# Designing a minibinder for a butterfly keratin-associated protein

A tyrosine sits among the strands of this binding site, with hydrophobic and charged side chains around it. The target is keratin-associated protein 9-9-like isoform X1 from Papilio xuthus, possibly just one domain of it. Every structure and binding outcome here is computed, with no measured affinity behind it.

Target sequence: MYSYQRYLPILIISMTTMTYILTQEFYVQNVQEDCFAECNGSACVANCTGNNTRAKASGFESVAWSSNPGSVSQCFGIFCKSGCDGVGTACTSSCFGQICRNACFGVKCVSNCTGEGCETVCRGRECTSTCHSDNCIAYCKGPNCTATCLGHKCSSFRDISRDPGDVTIAPSESENRQEAILIH

Starting binder, 64 residues: MSEKKKKYKKRVEKVVKKAKEKGAKVEKISEDTYIIEKDGGNFYLNDDEKFSKYDLEELEELLK

The predicted pose of the binder on its target:
């Protein structure tokens, strides 16, 4: 195990204003740990927030999620899911497996999927989504975004009518980071 | 958590039904995924809010 991704133990997080102040101070002082989360096994979850965040999950229905600029998420397995939130900047998400799904959020973020029936989604200005397999789906939302599908009976869809610059992962809100960081 | 996921899935199904009633083009492209076209926009909805809640909320507002 190499990550102790842990959101701050700050007792009280009053989310709007206090978060700005406390986050600024803590980032300046003590944000030094890379977050590398890796899990193997059915339904395992690798979830990571921190500097140089990398999440990798392998297994049936495994999940990999990472946050912060430059984050990278990968999952491998049937029905696996991966996603990255670049917090307004680029991040990369990939999934490999039948009917896997992945997403990226951020300006120029990149999402890719490989596996029959896989679905890959990007949201952000100039984001790119690409799927590589039969019956795969690529979707992009954001100005100048690109969705490309490469495979038989694949589909790509694009919505450039709105800039999702303020998109955050929905009110599933920062989810409690106490959920298992599985270590091997 | 699984209760939250059931609630979200029902919310998606409600929006899909309302979109059909309002004349949107609705395509079910996999067991849990829809693409909805309305007013020049494309909306990706699936059963996982981490992937689709932005589009769902945008579409809910549009259909009011």
């Amino acid at each position: 195990m190499y990550s102790y991704q842990r959101y701050l133990p700050i007792l009280i997080i009053s989310m709007t204003t206090m978060t700005y102040i406390l986050t600024q101070e803590f980032y300046v002082q003590n944000v030094q740990e890379d977050c590398f989360a890796e899990c193997n096994g059915s339904a395992c979850v690798a979830n990571c927030t921190g500097n140089n965040t990398r999440a990798k999950a392998s297994g049936f229905e495994s999940v990999a999620w990472s946050s912060n600029p430059g984050s990278v998420s990968q999952c491998f397995g049937i029905f696996c899911k991966s996603g990255c939130d670049g917090v307004g900047t680029a991040c990369t998400s990939s999934c490999f497996g039948q009917i896997c799904r992945n997403a990226c959020f951020g300006v120029k973020c990149v999402s890719n999927c490989t596996g029959e029936g896989c679905e890959t989604v990007c949201r952000g200005r100039e984001c790119t989504s690409t799927c590589h397999s039969d019956n795969c789906i690529a979707y992009c939302k954001g100005p100048n975004c690109t969705a490309t599908c490469l495979g038989h009976k694949c589909s790509s869809f694009r919505d450039i009518s709105r800039d999702p610059g303020d998109v955050t992962i929905a009110p599933s809100e920062s989810e409690n980071r106490q959920e298992a960081i599985l270590i091997h | 958590m699984s209760e939250k996921k059931k609630k979200y899935k029902k919310r998606v199904e409600k929006v899909v039904k309302k979109a059909k009633e309002k004349g949107a083009k609705v395509e079910k492209i996999s067991e849990d995924t829809y693409i909805i076209e309305k007013d020049g926009g494309n909306f990706y909805l699936n059963d996982d809010e981490k992937f689709s809640k932005y589009d769902l909320e945008e579409l809910e507002e549009l259909l009011k």

All swaps are in the binder. Each candidate is built on the best design so far and compared with it.

## 1. What do Gly41Ala, Tyr44Arg and Glu57Lys do?

Prediction: Affinity falls sharply, and no reliable bound arrangement emerges. In the binder's third strand, Gly41 only grazes the target, while Tyr44 hydrogen-bonds to target Glu119 and rests against Val121 and Tyr139. Binder Glu57, in the second helix, has no lasting partner. Arginine may suit the tyrosine's partly hydrophobic seat poorly, but the swaps cannot be separated.

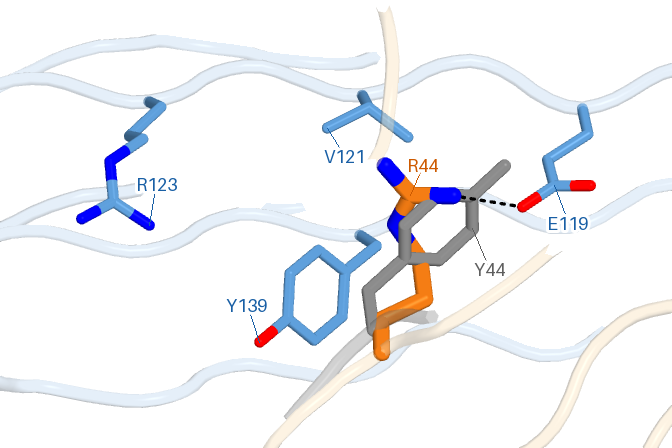
Tyr44Arg beside target Glu119, Val121 and Tyr139, with the old side chain gray, the new one orange and target residues blue. The close-ups each come from a single predicted structure, whose polar contacts are dashed; the description keeps to bonds found in a majority of the models.

## 2. How do the loop swaps Ile29Tyr and Thr33Lys fare?

Prediction: The calculation strongly disfavors them. Binder position 29 moves from target Ile137 to Phe157. Lys33 replaces threonine's hydrogen bond to target Glu119 with a salt bridge, and binder Ser30 loses its own bond to that glutamate. Charge pairing may not make up for short, well-placed hydrogen bonds.

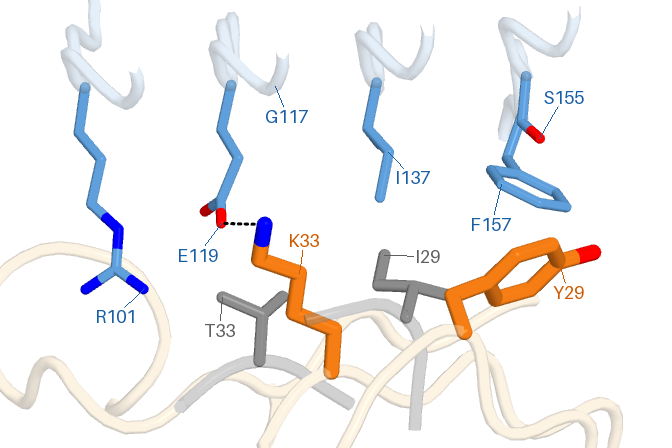
Thr33Lys and Ile29Tyr near target Glu119, Ile137 and Phe157.

## 3. What follows from Lys4Gln, Thr33Asn and Ile35Met?

Prediction: Affinity drops steeply, leaving no dependable model of the complex. Binder Lys4, in the first helix, has no regular contact to lose. Suspicion therefore falls on Thr33, which bonds to target Glu119, and second-strand Ile35, which leans on target Phe157. Both lose a compact, branched shape.

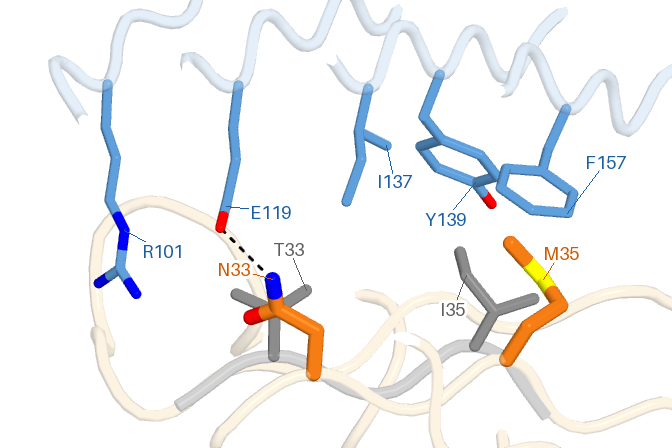
Thr33Asn and Ile35Met near target Glu119 and Phe157.

## 4. Do Lys4Phe and Glu49Asp make a difference?

Prediction: They are tolerated without clear gain, and are not kept. Neither helical position had a consistent partner. Binder Phe4 now touches target Glu173, and Asp49 hydrogen-bonds to target Ser172. These peripheral contacts appear to add little.

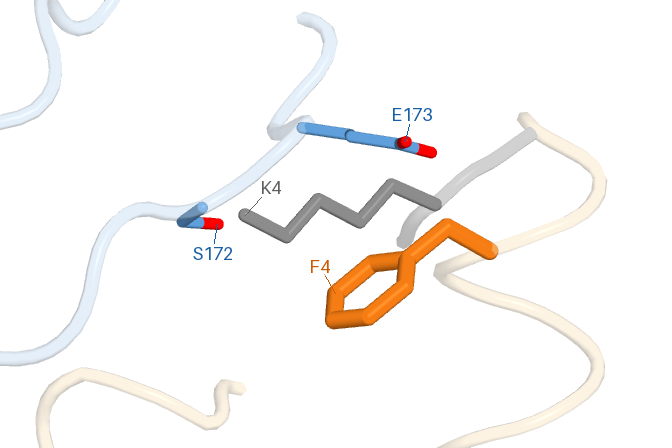
Lys4Phe beside target Ser172 and Glu173.

## 5. What comes of Thr33His, Tyr44Met and Tyr54Gly?

Prediction: The combination is very damaging, with no trustworthy placement of the binder. It removes the Thr33 and Tyr44 hydroxyls that bond to target Glu119. It also strips binder Tyr54 of the ring lying against target Arg123, Lys141, Pro164 and Val167, and glycine may loosen that second helix.

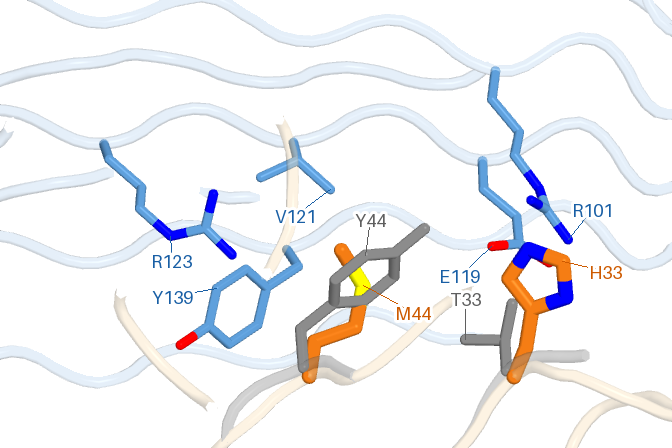
Tyr44Met and Thr33His, with the variant laid onto the earlier design's pose, near target Glu119, Val121 and Tyr139.

## 6. How do Lys4Arg, Lys5Glu and Lys50Met compare?

Prediction: Affinity rises, making this the best design so far. In the binder's first helix, position 4 still has no stable contact, while Glu5 removes a positive charge near target Lys81. In the second helix, Met50 retains lysine's contact with target Trp65 and also reaches Lys81. Less repulsion and a more hydrophobic neighbor for the tryptophan could both contribute.

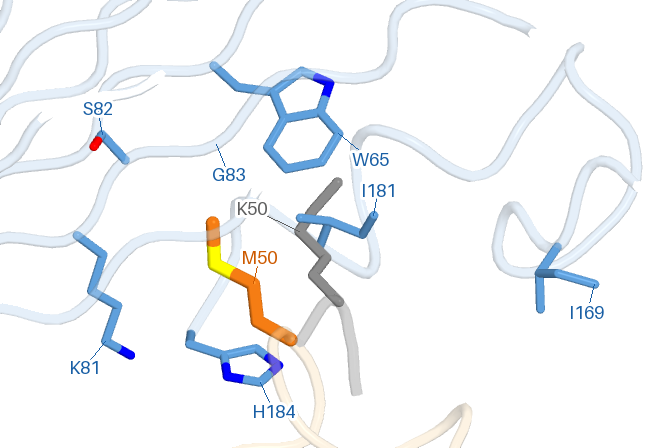
Lys50Met beside target Trp65 and Lys81.

## 7. What about Glu27Asn with Met50Phe?

Prediction: Affinity is essentially unchanged, so Glu27 and Met50 stay. The binder's first strand gives up a faint touch on target Phe157. Phe50 holds target Trp65 and trades Lys81 for Gly83, Arg177 and Ile181, while binder Glu57 nears the similarly charged target Glu173. The wider reach brings no net benefit.

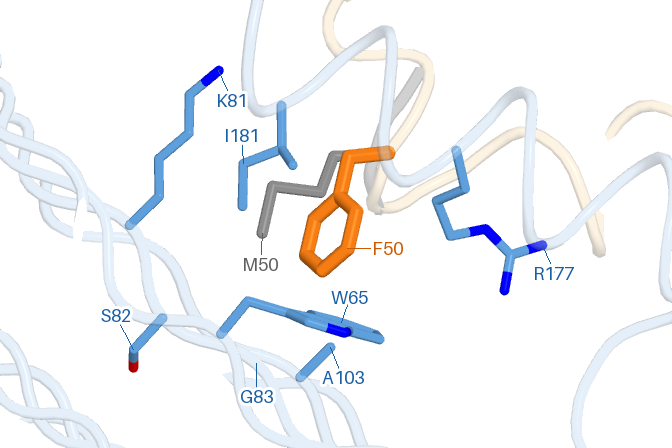
Met50Phe near target Trp65, Gly83, Arg177 and Ile181.

## 8. What happens with Tyr54Trp and Glu58Gln?

Prediction: These second-helix swaps are tolerated but not adopted. Trp54 covers much the same surface as tyrosine, including target Arg123, Lys141 and Pro164. Gln58 exchanges salt bridges to target Lys141 and Arg162 for a hydrogen bond to Lys141. Those bridges may be dispensable, unless the larger ring compensates.

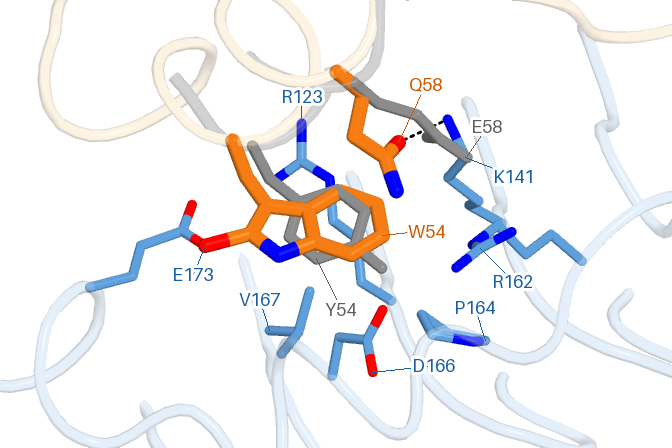
Tyr54Trp and Glu58Gln near target Arg123, Lys141, Arg162 and Pro164.

## 9. Where do Glu49Thr and Asp55Phe lead?

Prediction: The pair is heavily disfavored. Binder position 49 stays out of contact. Asp55, in the same helix, forms salt bridges with target Arg123 and Lys141 and a hydrogen bond to Tyr139. Phenylalanine touches these residues and Val121 but can make none of those bonds, the likeliest cause of the loss. Binder Glu58 also loses its bridge to target Arg162.

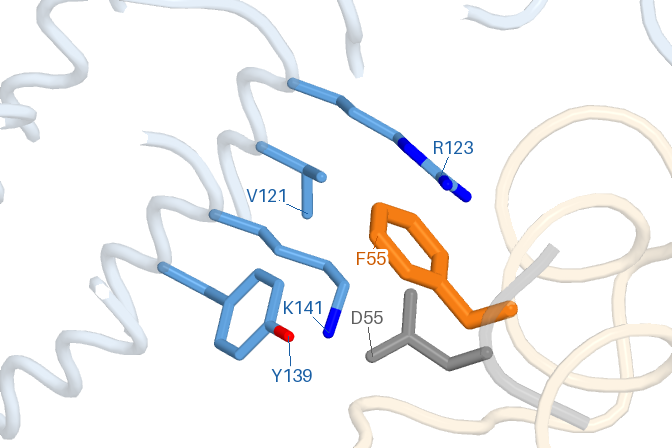
Asp55Phe among target Val121, Arg123, Tyr139 and Lys141.

## 10. How does the binder take Tyr44Phe, Asp47Glu and Phe51Trp?

Prediction: Affinity falls a long way. Binder Phe44 keeps its packing but lacks the hydroxyl for target Glu119. Lengthening loop residue 47 breaks its salt bridge to target Arg101. In the second helix, Trp51 also leaves Arg101, though it gains a hydrogen bond to the backbone of target Ser82. Even conservative swaps can disturb precise geometry, and any of these could be responsible.

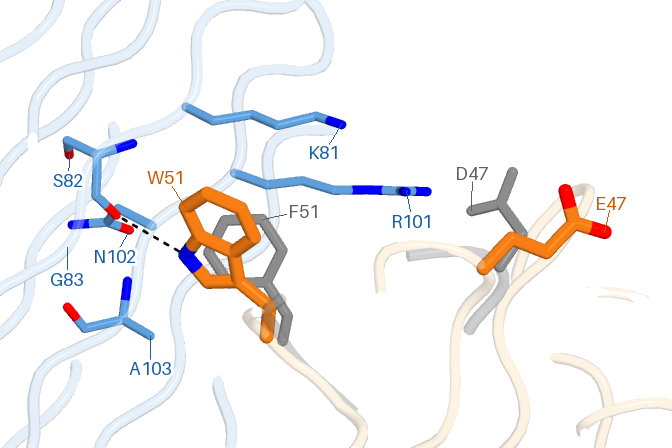
Phe51Trp and Asp47Glu near target Lys81, Ser82 and Arg101.

## 11. What is the effect of Glu27Asn, Tyr44Trp and Phe51Met?

Prediction: They do severe damage. Glu27Asn appeared in a tolerated pair, which points toward the aromatic swaps. Binder Trp44 reaches target Ile137 but loses the hydrogen bond to Glu119. Met51 gives up target Lys81 and the backbone bond to Arg123, and the binder settles differently, perhaps because the new shapes fit less well.

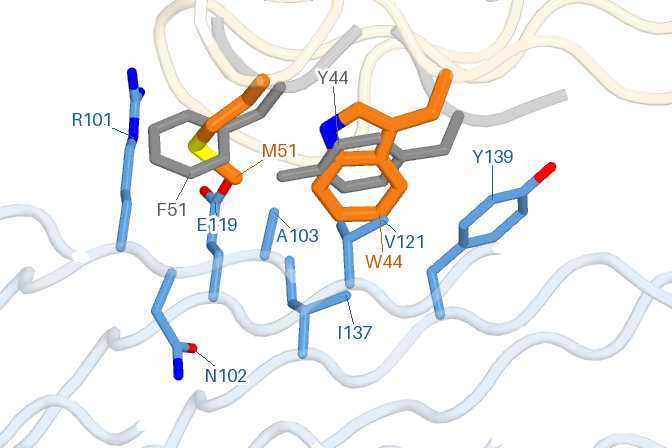
Phe51Met and Tyr44Trp near target Arg101, Glu119, Val121 and Tyr139.

## 12. What do Asn42His and Ser52Glu bring?

Prediction: Affinity falls. In the binder's third strand, His42 preserves the backbone bonds to target Tyr139 and Asp159 but loses asparagine's bond to the Arg158 backbone. Helical position 52 only brushes target Arg123 either way. Binder Asp47 also loses its bridge to target Arg101, and Asp55 its packing against Tyr139, so the cost may be spread out.

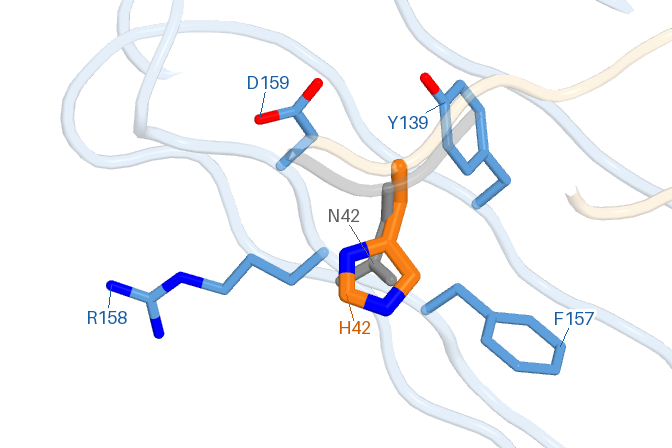
Asn42His beside target Tyr139, Arg158 and Asp159.

## 13. How do Gly41Glu and Asn42Leu perform?

Prediction: The calculation favors them, and this becomes the best design so far. Where glycine hardly reached the target, binder Glu41 forms salt bridges with target Lys141 and Arg162, despite nearby Asp159. Leu42 keeps the backbone bonds to target Tyr139 and Asp159 and adds one to Lys141. It too lacks the Arg158 bond, so that bond is evidently not essential.

The binder repositions, with Asp32 and Thr33 engaging target Arg101 in place of Asp47. Better charge matching and strand pairing plausibly share the credit.

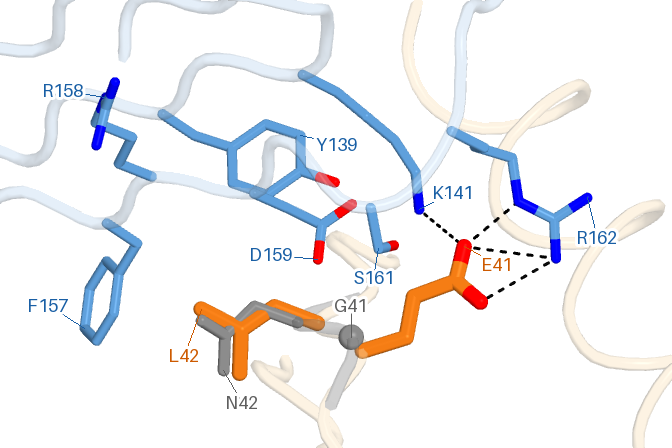
Asn42Leu and Gly41Glu near target Tyr139, Lys141, Asp159 and Arg162.

## 14. What results from Val15Ala and Ile29Met?

Prediction: They are advantageous, and both are carried forward. Binder position 15, in the first helix, stays off the interface. Met29 touches target Ile137 and Phe157 just as isoleucine did, while binder Ser30 loses its bond to target Glu119. The contacts do not explain the gain.

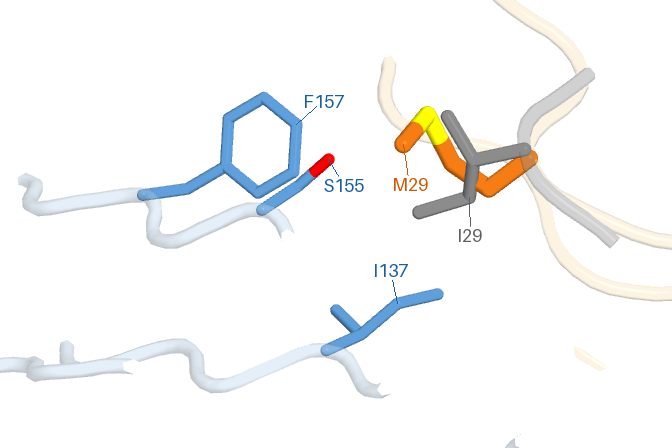
Ile29Met beside target Ile137 and Phe157.

## 15. How do Tyr44Met, Met50Trp and Tyr54Glu turn out?

Prediction: Affinity holds about level, and the swaps are not kept. The binder shifts as Met44 loses the bond to target Glu119 but packs against Val121, Ile137 and Tyr139. Trp50 leaves target Trp65 for a broad surface including Lys81, Arg101 and Ile181. Glu54 gives up target Phe105 and Thr168 and pairs with Arg177. Gains may offset losses, and Tyr44 proves replaceable in this setting.

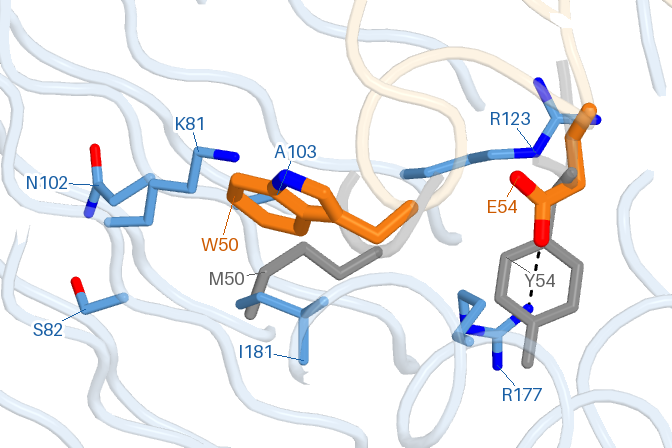
Met50Trp and Tyr54Glu near target Lys81, Arg123, Arg177 and Ile181.

## What does this target want from a binder?

The best design overall is candidate 14, with a confidently modelled interface and far higher predicted affinity than the start. It carries Lys4Arg, Lys5Glu, Val15Ala, Ile29Met, Gly41Glu, Asn42Leu and Lys50Met.

Final sequence: MSEREKKYKKRVEKAVKKAKEKGAKVEKMSEDTYIIEKDGELFYLNDDEMFSKYDLEELEELLK

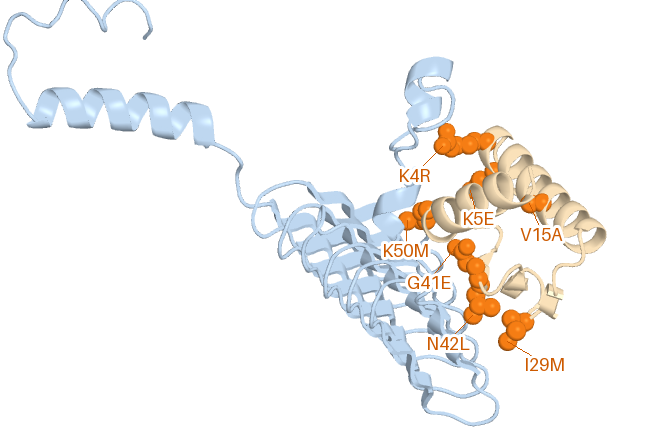
The final complex, with the target pale blue, the binder pale orange and side chains that differ from the start as orange spheres.

The predictions favor acidic binder residues facing the target's positive charges: Glu41, Asp55 and Glu58 around Arg123, Lys141 and Arg162, and Asp32 and Asp48 toward Arg101 and Lys81. Binder Leu42 pairs its backbone with the target, while the hydroxyls of Thr33 and Tyr44 serve target Glu119.

They also favor hydrophobic side chains alongside: binder Met29 and Ile35 against target Phe157, Met50 against Trp65, and Phe51 against the surface around Ala103. Binder positions 50 and 54 accept some variety, and Glu58 can give way to glutamine alongside Trp54.

Since swaps came in groups, the warnings are inferences. The predictions argue against removing the binder's charge at 55, replacing Thr33 or Phe51, changing Tyr44 without compensating contacts, or placing positive charges near target Lys81. Extra peripheral contacts alone bring no clear predicted gain.